The target is a metal-binding domain protein from Chloroflexota, annotated as related to mycothiol-dependent maleylpyruvate isomerase; the sequence may be just one domain of it. The site is a largely helical surface from Tyr121 to Asp134, together with Trp57, Phe64, the Pro73–Tyr75 loop and residues near the N-terminus. All structures and outcomes here are computed predictions, and none comes from an assay.

Target sequence: MNDHKMETNINKLKIDLKFAHANFVQVANQLDPNKRCQAGVCGEWSPKDVVSHLVGWDKSLKAFIEDVENFDPPYDADDFNRLSVKSRKHLSWNAVMNELKTNFLDLEQAITTVTPRMKIYNRVMGWLSGRIEDYDLHKSQLEDWL

Starting minibinder, 69 residues: MLDSYSKFLFFEEAEKYISDEKAREVAEVVYSMNPEQQVKAIELLEKFKENPEGYDEFLNKLREVKASQ

Structure prediction before any mutation:
Amino acid sequence: MNDHKMETNINKLKIDLKFAHANFVQVANQLDPNKRCQAGVCGEWSPKDVVSHLVGWDKSLKAFIEDVENFDPPYDADDFNRLSVKSRKHLSWNAVMNELKTNFLDLEQAITTVTPRMKIYNRVMGWLSGRIEDYDLHKSQLEDWL
Amino acid sequence: MLDSYSKFLFFEEAEKYISDEKAREVAEVVYSMNPEQQVKAIELLEKFKENPEGYDEFLNKLREVKASQ
Repeated sequence: MNDHKMETNINKLKIDLKFAHANFVQVANQLDPNKRCQAGVCGEWSPKDVVSHLVGWDKSLKAFIEDVENFDPPYDADDFNRLSVKSRKHLSWNAVMNELKTNFLDLEQAITTVTPRMKIYNRVMGWLSGRIEDYDLHKSQLEDWL
Repeated sequence: MLDSYSKFLFFEEAEKYISDEKAREVAEVVYSMNPEQQVKAIELLEKFKENPEGYDEFLNKLREVKASQ
């Protein structure tokens, strides 16, 4: 058996993403409350800033899937990250964590609508692969602070 | 800051130059690339954009990048 089913099956990516998200949340919940807003876990970002960054990209992927015609891709990822963090700077840890959890359920539902015949399929597959890597990296960064 | 948005941008750009059928061939190779392979794929895409009639060479070089790991 060659490569085709293992590399293109969106259902496998959905399962992997669910695990990556759950594993990140589990680690985030173990953080010392005093460290949640302390800068330095990822460059200048605090753990709360990391959560805000993850929320931003999950919402952007959801928006892409739900309204392809009107989606304006964020071509400057660093600027997008800065705005995602800045726009949530005033929120509490619990508020950004709740946003992460509730938005992820909405994202999972949106992903169920994507089929191999859709024009966006390759872009969604690539983006899902990236979302998994993003969650796994930031989980590891938070683990260093446990 | 690391986000792994690069594959989305790669496919969005590549799909401007090739048919949907060709885009699927490229996606089967690139989707599973690691970050180091993805950097090389981006460089190959930039060269392909300069000569879009060179699709077969582009695809073959992408396959070589994937196979090198």

The binder meets the site mainly through its first two helices. Mutations are always on the binder. Each mutant is made from, and compared with, the reference, meaning the best design so far.

Given E15H, the model expects greatly diminished binding. In the reference, Glu15 on the binder's first helix forms a hydrogen bond with target Asn122 and a salt bridge with Arg123. Histidine has no negative charge to offer the arginine, a likely reason why the mutant cannot be placed reliably on the target.

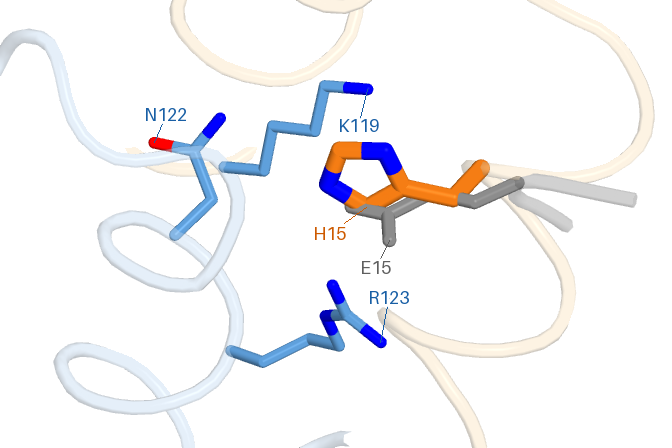
E15H near target Lys119, Asn122 and Arg123, with the old side chain in gray, the new one in orange and target residues in blue. Dashes in these pictures mark polar contacts in a single prediction; the description keeps to bonds found in a majority of the models.

The mutant with F8L and F11A has far lower predicted affinity than the reference. On the first helix, Phe8 rests against target Phe64, Pro73, Arg123 and Trp127, while Phe11 covers Asn122, Arg123 and Gly126. Both replacements remove a ring and probably leave space unfilled. No dependable complex emerges, and the two effects cannot be separated.

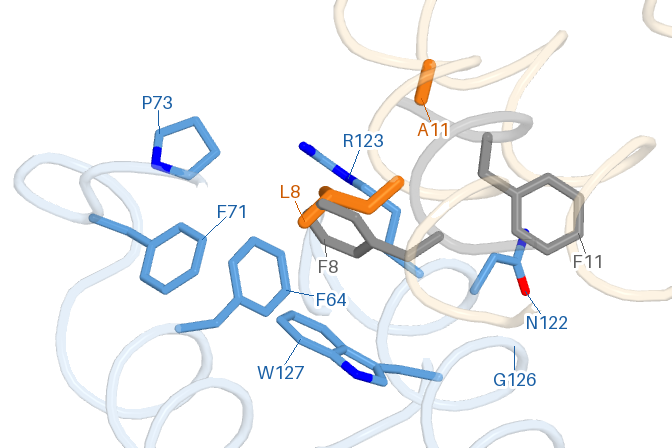
F8L and F11A with target Phe64, Pro73, Asn122, Arg123, Gly126 and Trp127.

Together, F8K, D20E, Y31V and S32D are predicted to strongly disfavor binding. Lysine would bring a positive charge into Phe8's mostly nonpolar pocket, beside target Arg123. On the second helix, Asp20 pairs with target Lys119 and Tyr31 touches Leu13 and Met125; Ser32, in a loop, has no lasting contact. The lysine is a plausible culprit, but the mutant's placement is uncertain and no mutation is isolated.

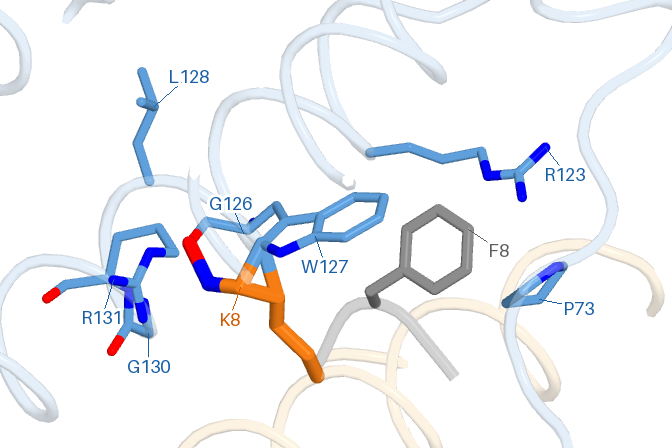
F8K with target Pro73, Arg123, Gly126 and Trp127.

With L9A and Y31F, expected binding is much weaker. Binder Leu9 lies against target Tyr75, which alanine would struggle to reach. Phenylalanine at 31 keeps the ring that meets target Leu13 and Met125 but drops the hydroxyl. The model finds no convincing arrangement, and either change could be responsible.

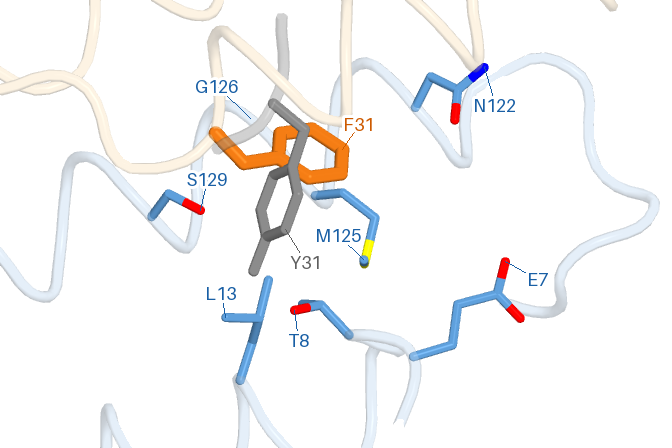
Y31F with target Thr8, Leu13, Met125 and Ser129.

For F11L with E28S, predicted affinity decreases relative to the reference. Leucine remains hydrophobic but lacks the flat face that Phe11 lays over target Asn122, Arg123 and Gly126. Binder Glu28, on the second helix, has no steady partner here. That makes F11L the likelier cause, though the mutant's contacts are unresolved.

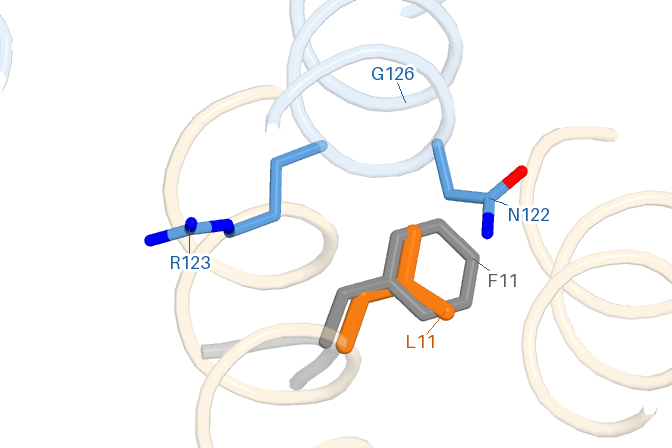
F11L with target Asn122, Arg123 and Gly126.

The combination D3G, Y5D, L9N and R24K weighs heavily against binding in the model. Binder Asp3 only grazes target Ala77, but Tyr5 nestles against Trp57, Pro74 and Trp127, and Leu9 against Tyr75. Arg24 touches target Tyr121 and hydrogen-bonds to the backbone of Pro116 and Met118, which lysine may not reproduce. No firm binding mode remains, plausibly because small polar residues now face nonpolar surfaces.

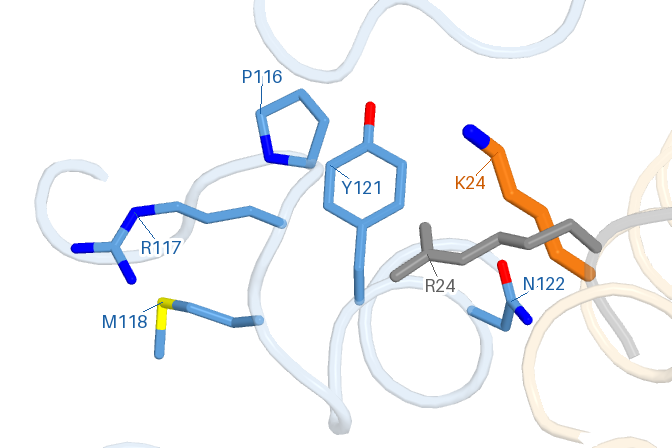
R24K laid onto the earlier design's pose, with target Pro116, Met118 and Tyr121.

Given Y5F, the model expects greatly improved binding. Phe5, early in the first helix, meets the same target residues as the tyrosine: Trp57, Pro74 and Trp127. The contacts therefore do not explain the gain. One inference is that this nonpolar pocket suits the ring but offers the hydroxyl nothing in return for losing water. This mutant becomes the reference.

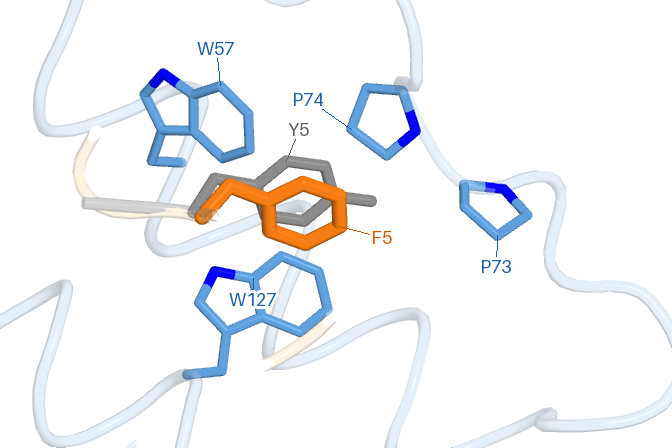
Y5F with target Trp57, Pro73, Pro74 and Trp127.

The mutant carrying R24Y and A27V falls far below the reference in predicted affinity. Binder Arg24 touches target Tyr121 and hydrogen-bonds to Asn122 and the backbone of Pro116 and Met118; Tyr24 gives all this up and touches only Met6. Val27 keeps alanine's contact with target Asn122 and adds Met125. Its extra bulk may shift the second helix, but the pair does not establish that.

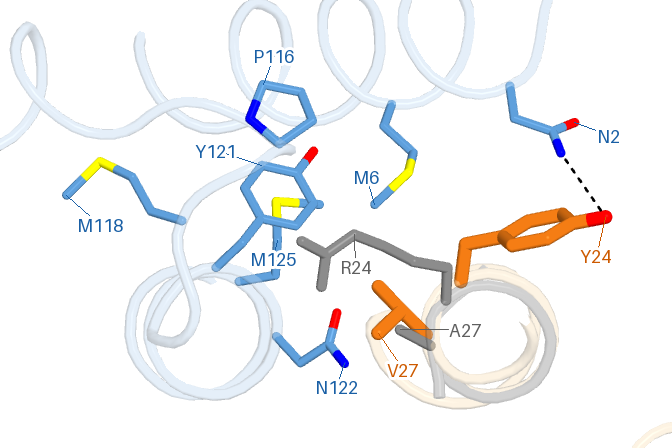
R24Y and A27V with target Met6, Pro116, Tyr121, Asn122 and Met125.

As a set, D3N, S4E, F11L and E15V strongly disfavor predicted binding. In the binder's opening loop, Asp3 is marginal, while Ser4 sits against target Gly130, where glutamate may be too large and too near Asp134. The other mutations remove the ring and the charge that engage target Asn122 and Arg123. The complex is poorly defined, and several causes may contribute.

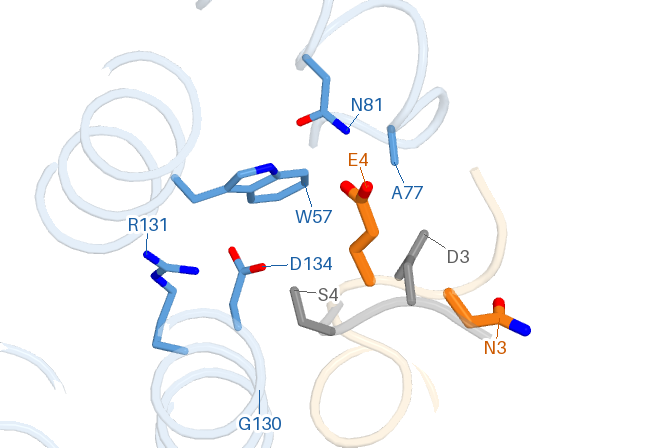
S4E and D3N laid onto the earlier design's pose, with target Ala77, Gly130 and Asp134.

With I18L and R24Y, the model expects improved binding. Binder position 18, in the loop between the first two helices, makes no sustained target contact before or after. Tyr24 loses arginine's hydrogen bonds to target Met118 and Asn122 but keeps the one to the Pro116 backbone, and lies against Met6, Tyr121 and Asn122. Tyrosine evidently can fit here, which casts suspicion on A27V in the earlier pair, although Leu18 may also help indirectly. Both mutations enter the reference.

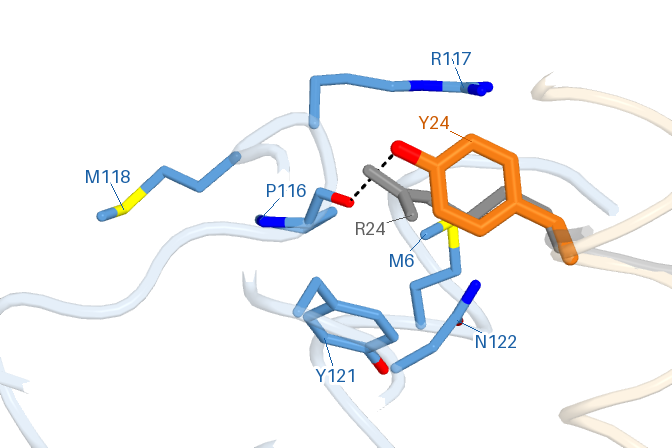
R24Y with target Met6, Pro116, Met118, Tyr121 and Asn122.

Pairing F8L with A23G sharply lowers predicted affinity. Leucine would fill less of the space among target Phe64, Pro73, Arg123 and Trp127 than Phe8 does. Binder Ala23 only brushes target Asn122, but glycine could loosen the second helix. Either might explain why the model cannot settle on a complex.

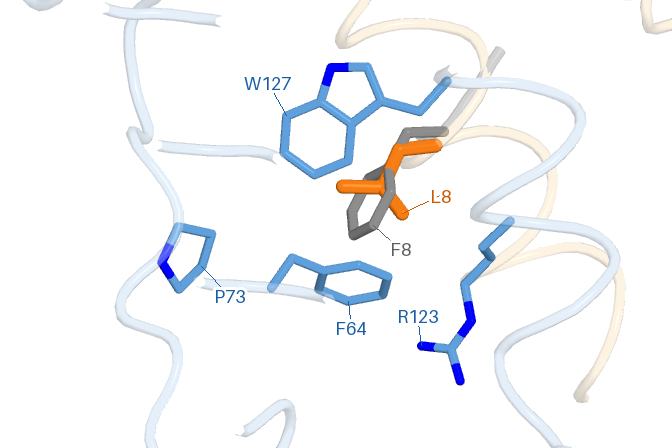
F8L with target Phe64, Pro73, Arg123 and Trp127.

K7H, in the binder's first helix, is predicted to strongly disfavor binding. Lys7 runs past target Gly126, hydrogen-bonds to Ser129 and forms a salt bridge with Glu133. The mutant has no reliable placement, probably because histidine, shorter and mostly neutral, supplies neither the reach nor the charge.

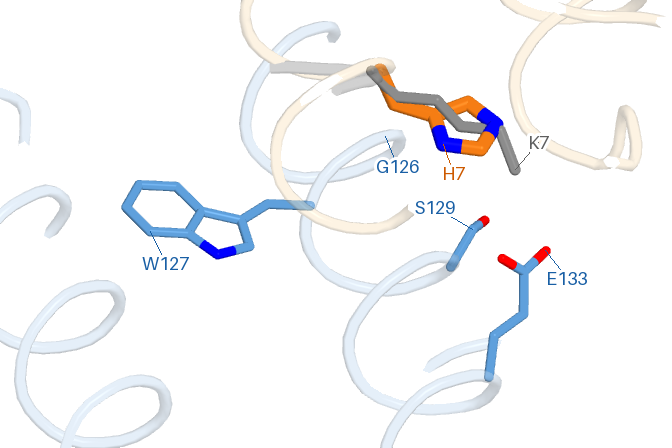
K7H with target Gly126, Ser129 and Glu133.

Given F8W, E12K, E15D and Y24F, expected binding is greatly diminished. Tryptophan may overfill the Phe8 pocket. Binder Glu12 touches and hydrogen-bonds to target Tyr75, and lysine there would put a positive charge near Arg123. Asp15 has less reach toward target Asn122 and Arg123, and Phe24 lacks the hydroxyl for bonding to the Pro116 backbone. With the new interface undetermined, these remain possibilities.

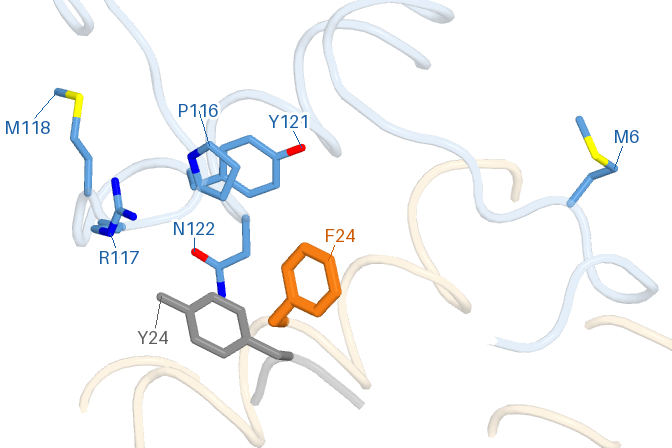
Y24F with target Met6, Pro116, Tyr121 and Asn122.

The F8Q mutant has much lower predicted affinity than the reference, and no well-defined complex. Glutamine puts a polar amide where the ring meets target Phe64, Pro73, Arg123 and Trp127. This single mutation shows that the position matters in its own right. Taken with the leucine, lysine and tryptophan mutants, it suggests a pocket matched to phenylalanine's size and nonpolar character.

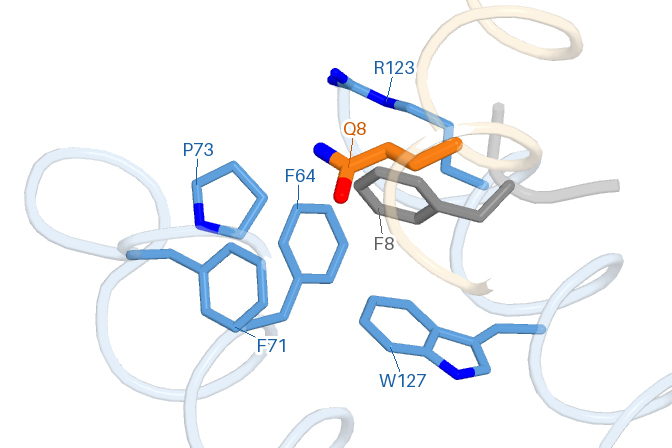
F8Q with target Phe64, Pro73, Arg123 and Trp127.

E15Q, within the binding region, strongly disfavors modelled binding. Glutamine has nearly the shape of Glu15 and could still hydrogen-bond to target Asn122, but cannot form the salt bridge with Arg123. The model again fails to seat the binder with confidence. As with histidine, the missing negative charge is the simplest explanation.

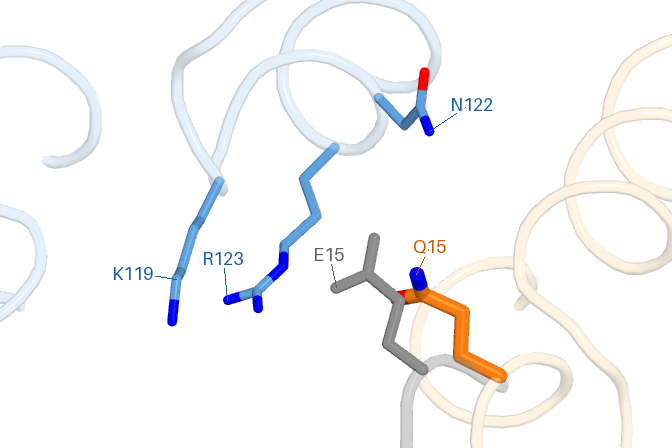
E15Q with target Lys119, Asn122 and Arg123.

With F11Y, the model expects far weaker binding. The mutation only adds a hydroxyl to the ring that covers target Asn122, Arg123 and Gly126, yet the binding mode becomes uncertain. The fit may be too close to admit another atom, or the hydroxyl may be buried without a partner.

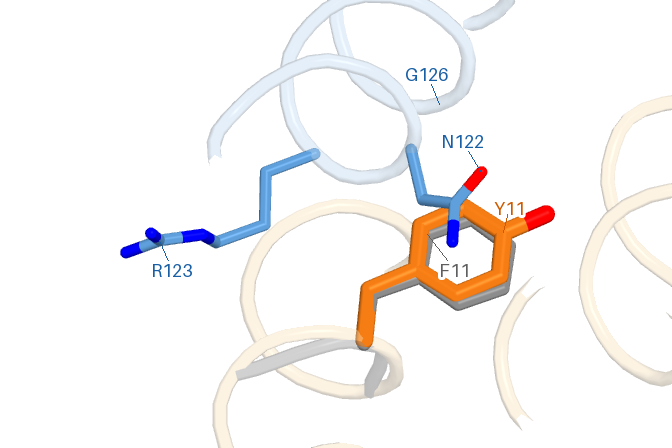
F11Y with target Asn122, Arg123 and Gly126.

For S4L, F5W, F11Y and E15T together, predicted affinity drops steeply. Larger side chains replace Ser4, against target Gly130 and Asp134, and Phe5, among Trp57, Pro73, Pro74 and Trp127. Threonine removes the charge facing target Arg123. No trustworthy complex results, but F11Y is already costly alone, so little can be concluded about the others.

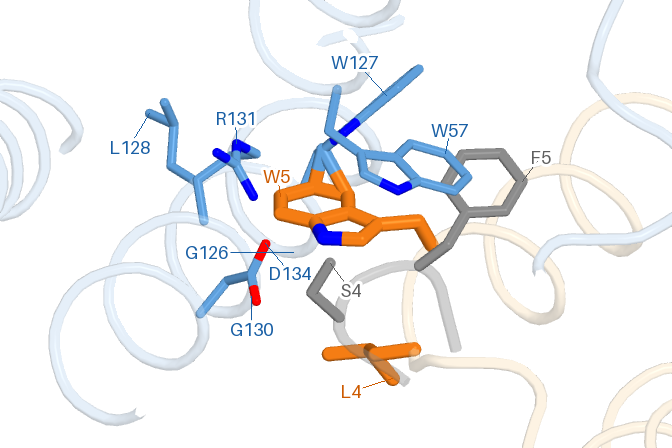
F5W and S4L with target Trp57, Trp127, Gly130 and Asp134.

F5D, in the binder's first helix, is computed to strongly disfavor binding. A short, charged side chain replaces the ring enclosed by target Trp57, Pro73, Pro74 and Trp127, and the mutant finds no clear resting place. Aspartate would leave the pocket largely empty and be costly to bury, consistent with the preference for phenylalanine over the more polar tyrosine.

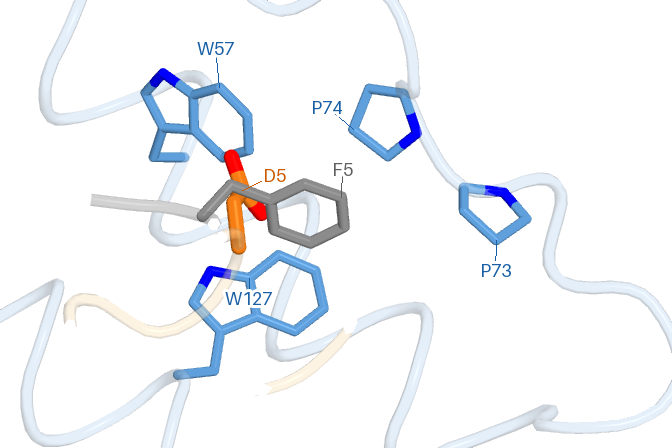
F5D laid onto the earlier design's pose, with target Trp57, Pro73, Pro74 and Trp127.

Given M1K, E28Q, Y31V and Q38M, the model expects improved binding. Binder Glu28, which in the reference pairs with target Lys5 and hydrogen-bonds to Asn9, becomes a glutamine that touches Thr8 and bonds to its backbone. Val31 trades tyrosine's contacts with target Asn9 and Leu13 for Thr8, keeping Met125 and a backbone hydrogen bond to Ser129. Binder Tyr24 loses its Pro116 bond and Asn122 contact. Lys1 gives up a faint touch on target Leu137, and position 38, in the third helix, stays off the interface. The second helix seems to fit differently against the target's N-terminal segment, but no single mutation can be credited. All four are kept.

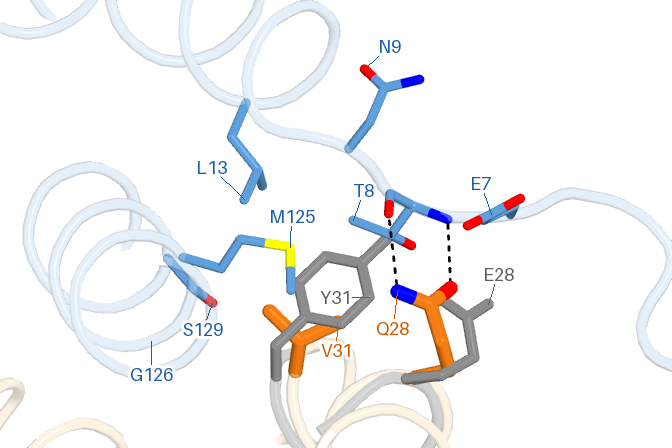
Y31V and E28Q with target Thr8, Asn9, Leu13, Met125 and Ser129.

This last mutant is the best design overall, with a confidently modelled interface and far better predicted binding than the start. It carries M1K, Y5F, I18L, R24Y, E28Q, Y31V and Q38M.

Final sequence: KLDSFSKFLFFEEAEKYLSDEKAYEVAQVVVSMNPEQMVKAIELLEKFKENPEGYDEFLNKLREVKASQ

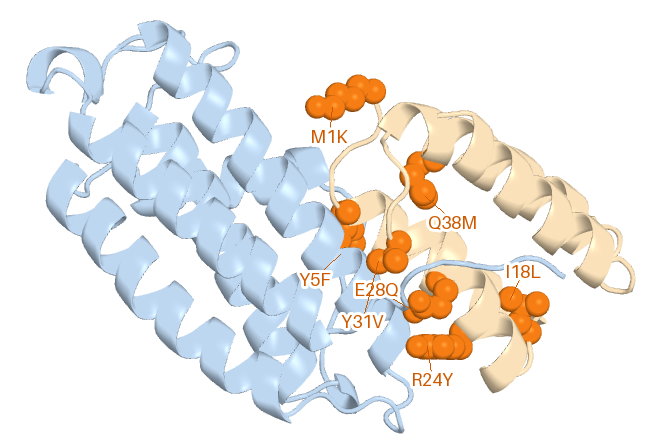
The final complex, with the target in pale blue, the binder in pale orange and side chains that differ from the start as orange spheres.

The predictions favor a binder whose first helix presents phenylalanine at 5, 8 and 11. Phe5 meets target Trp57, Pro74 and Trp127; Phe8 meets Phe64, Pro73, Arg123 and Trp127; and Phe11 lies over Asn122, Arg123 and Gly126. Complementary charges flank these rings, with Lys7 reaching target Glu133 and Glu15 reaching Arg123. Ser4 against target Gly130, and Leu9 and Glu12 against Tyr75, also appear worth keeping, though none is tested alone.

The second helix looks more adaptable. The favored combination has Tyr24 against target Tyr121 and hydrogen-bonded to Glu7, a small Ala27 against Asn122, Gln28 bonding to the Thr8 backbone, and Val31 against Thr8 and Met125. The clearest things to avoid, by these predictions, are polar side chains at binder positions 5 and 8, even an added hydroxyl at 5 or 11, and loss of the charge at 7 or 15.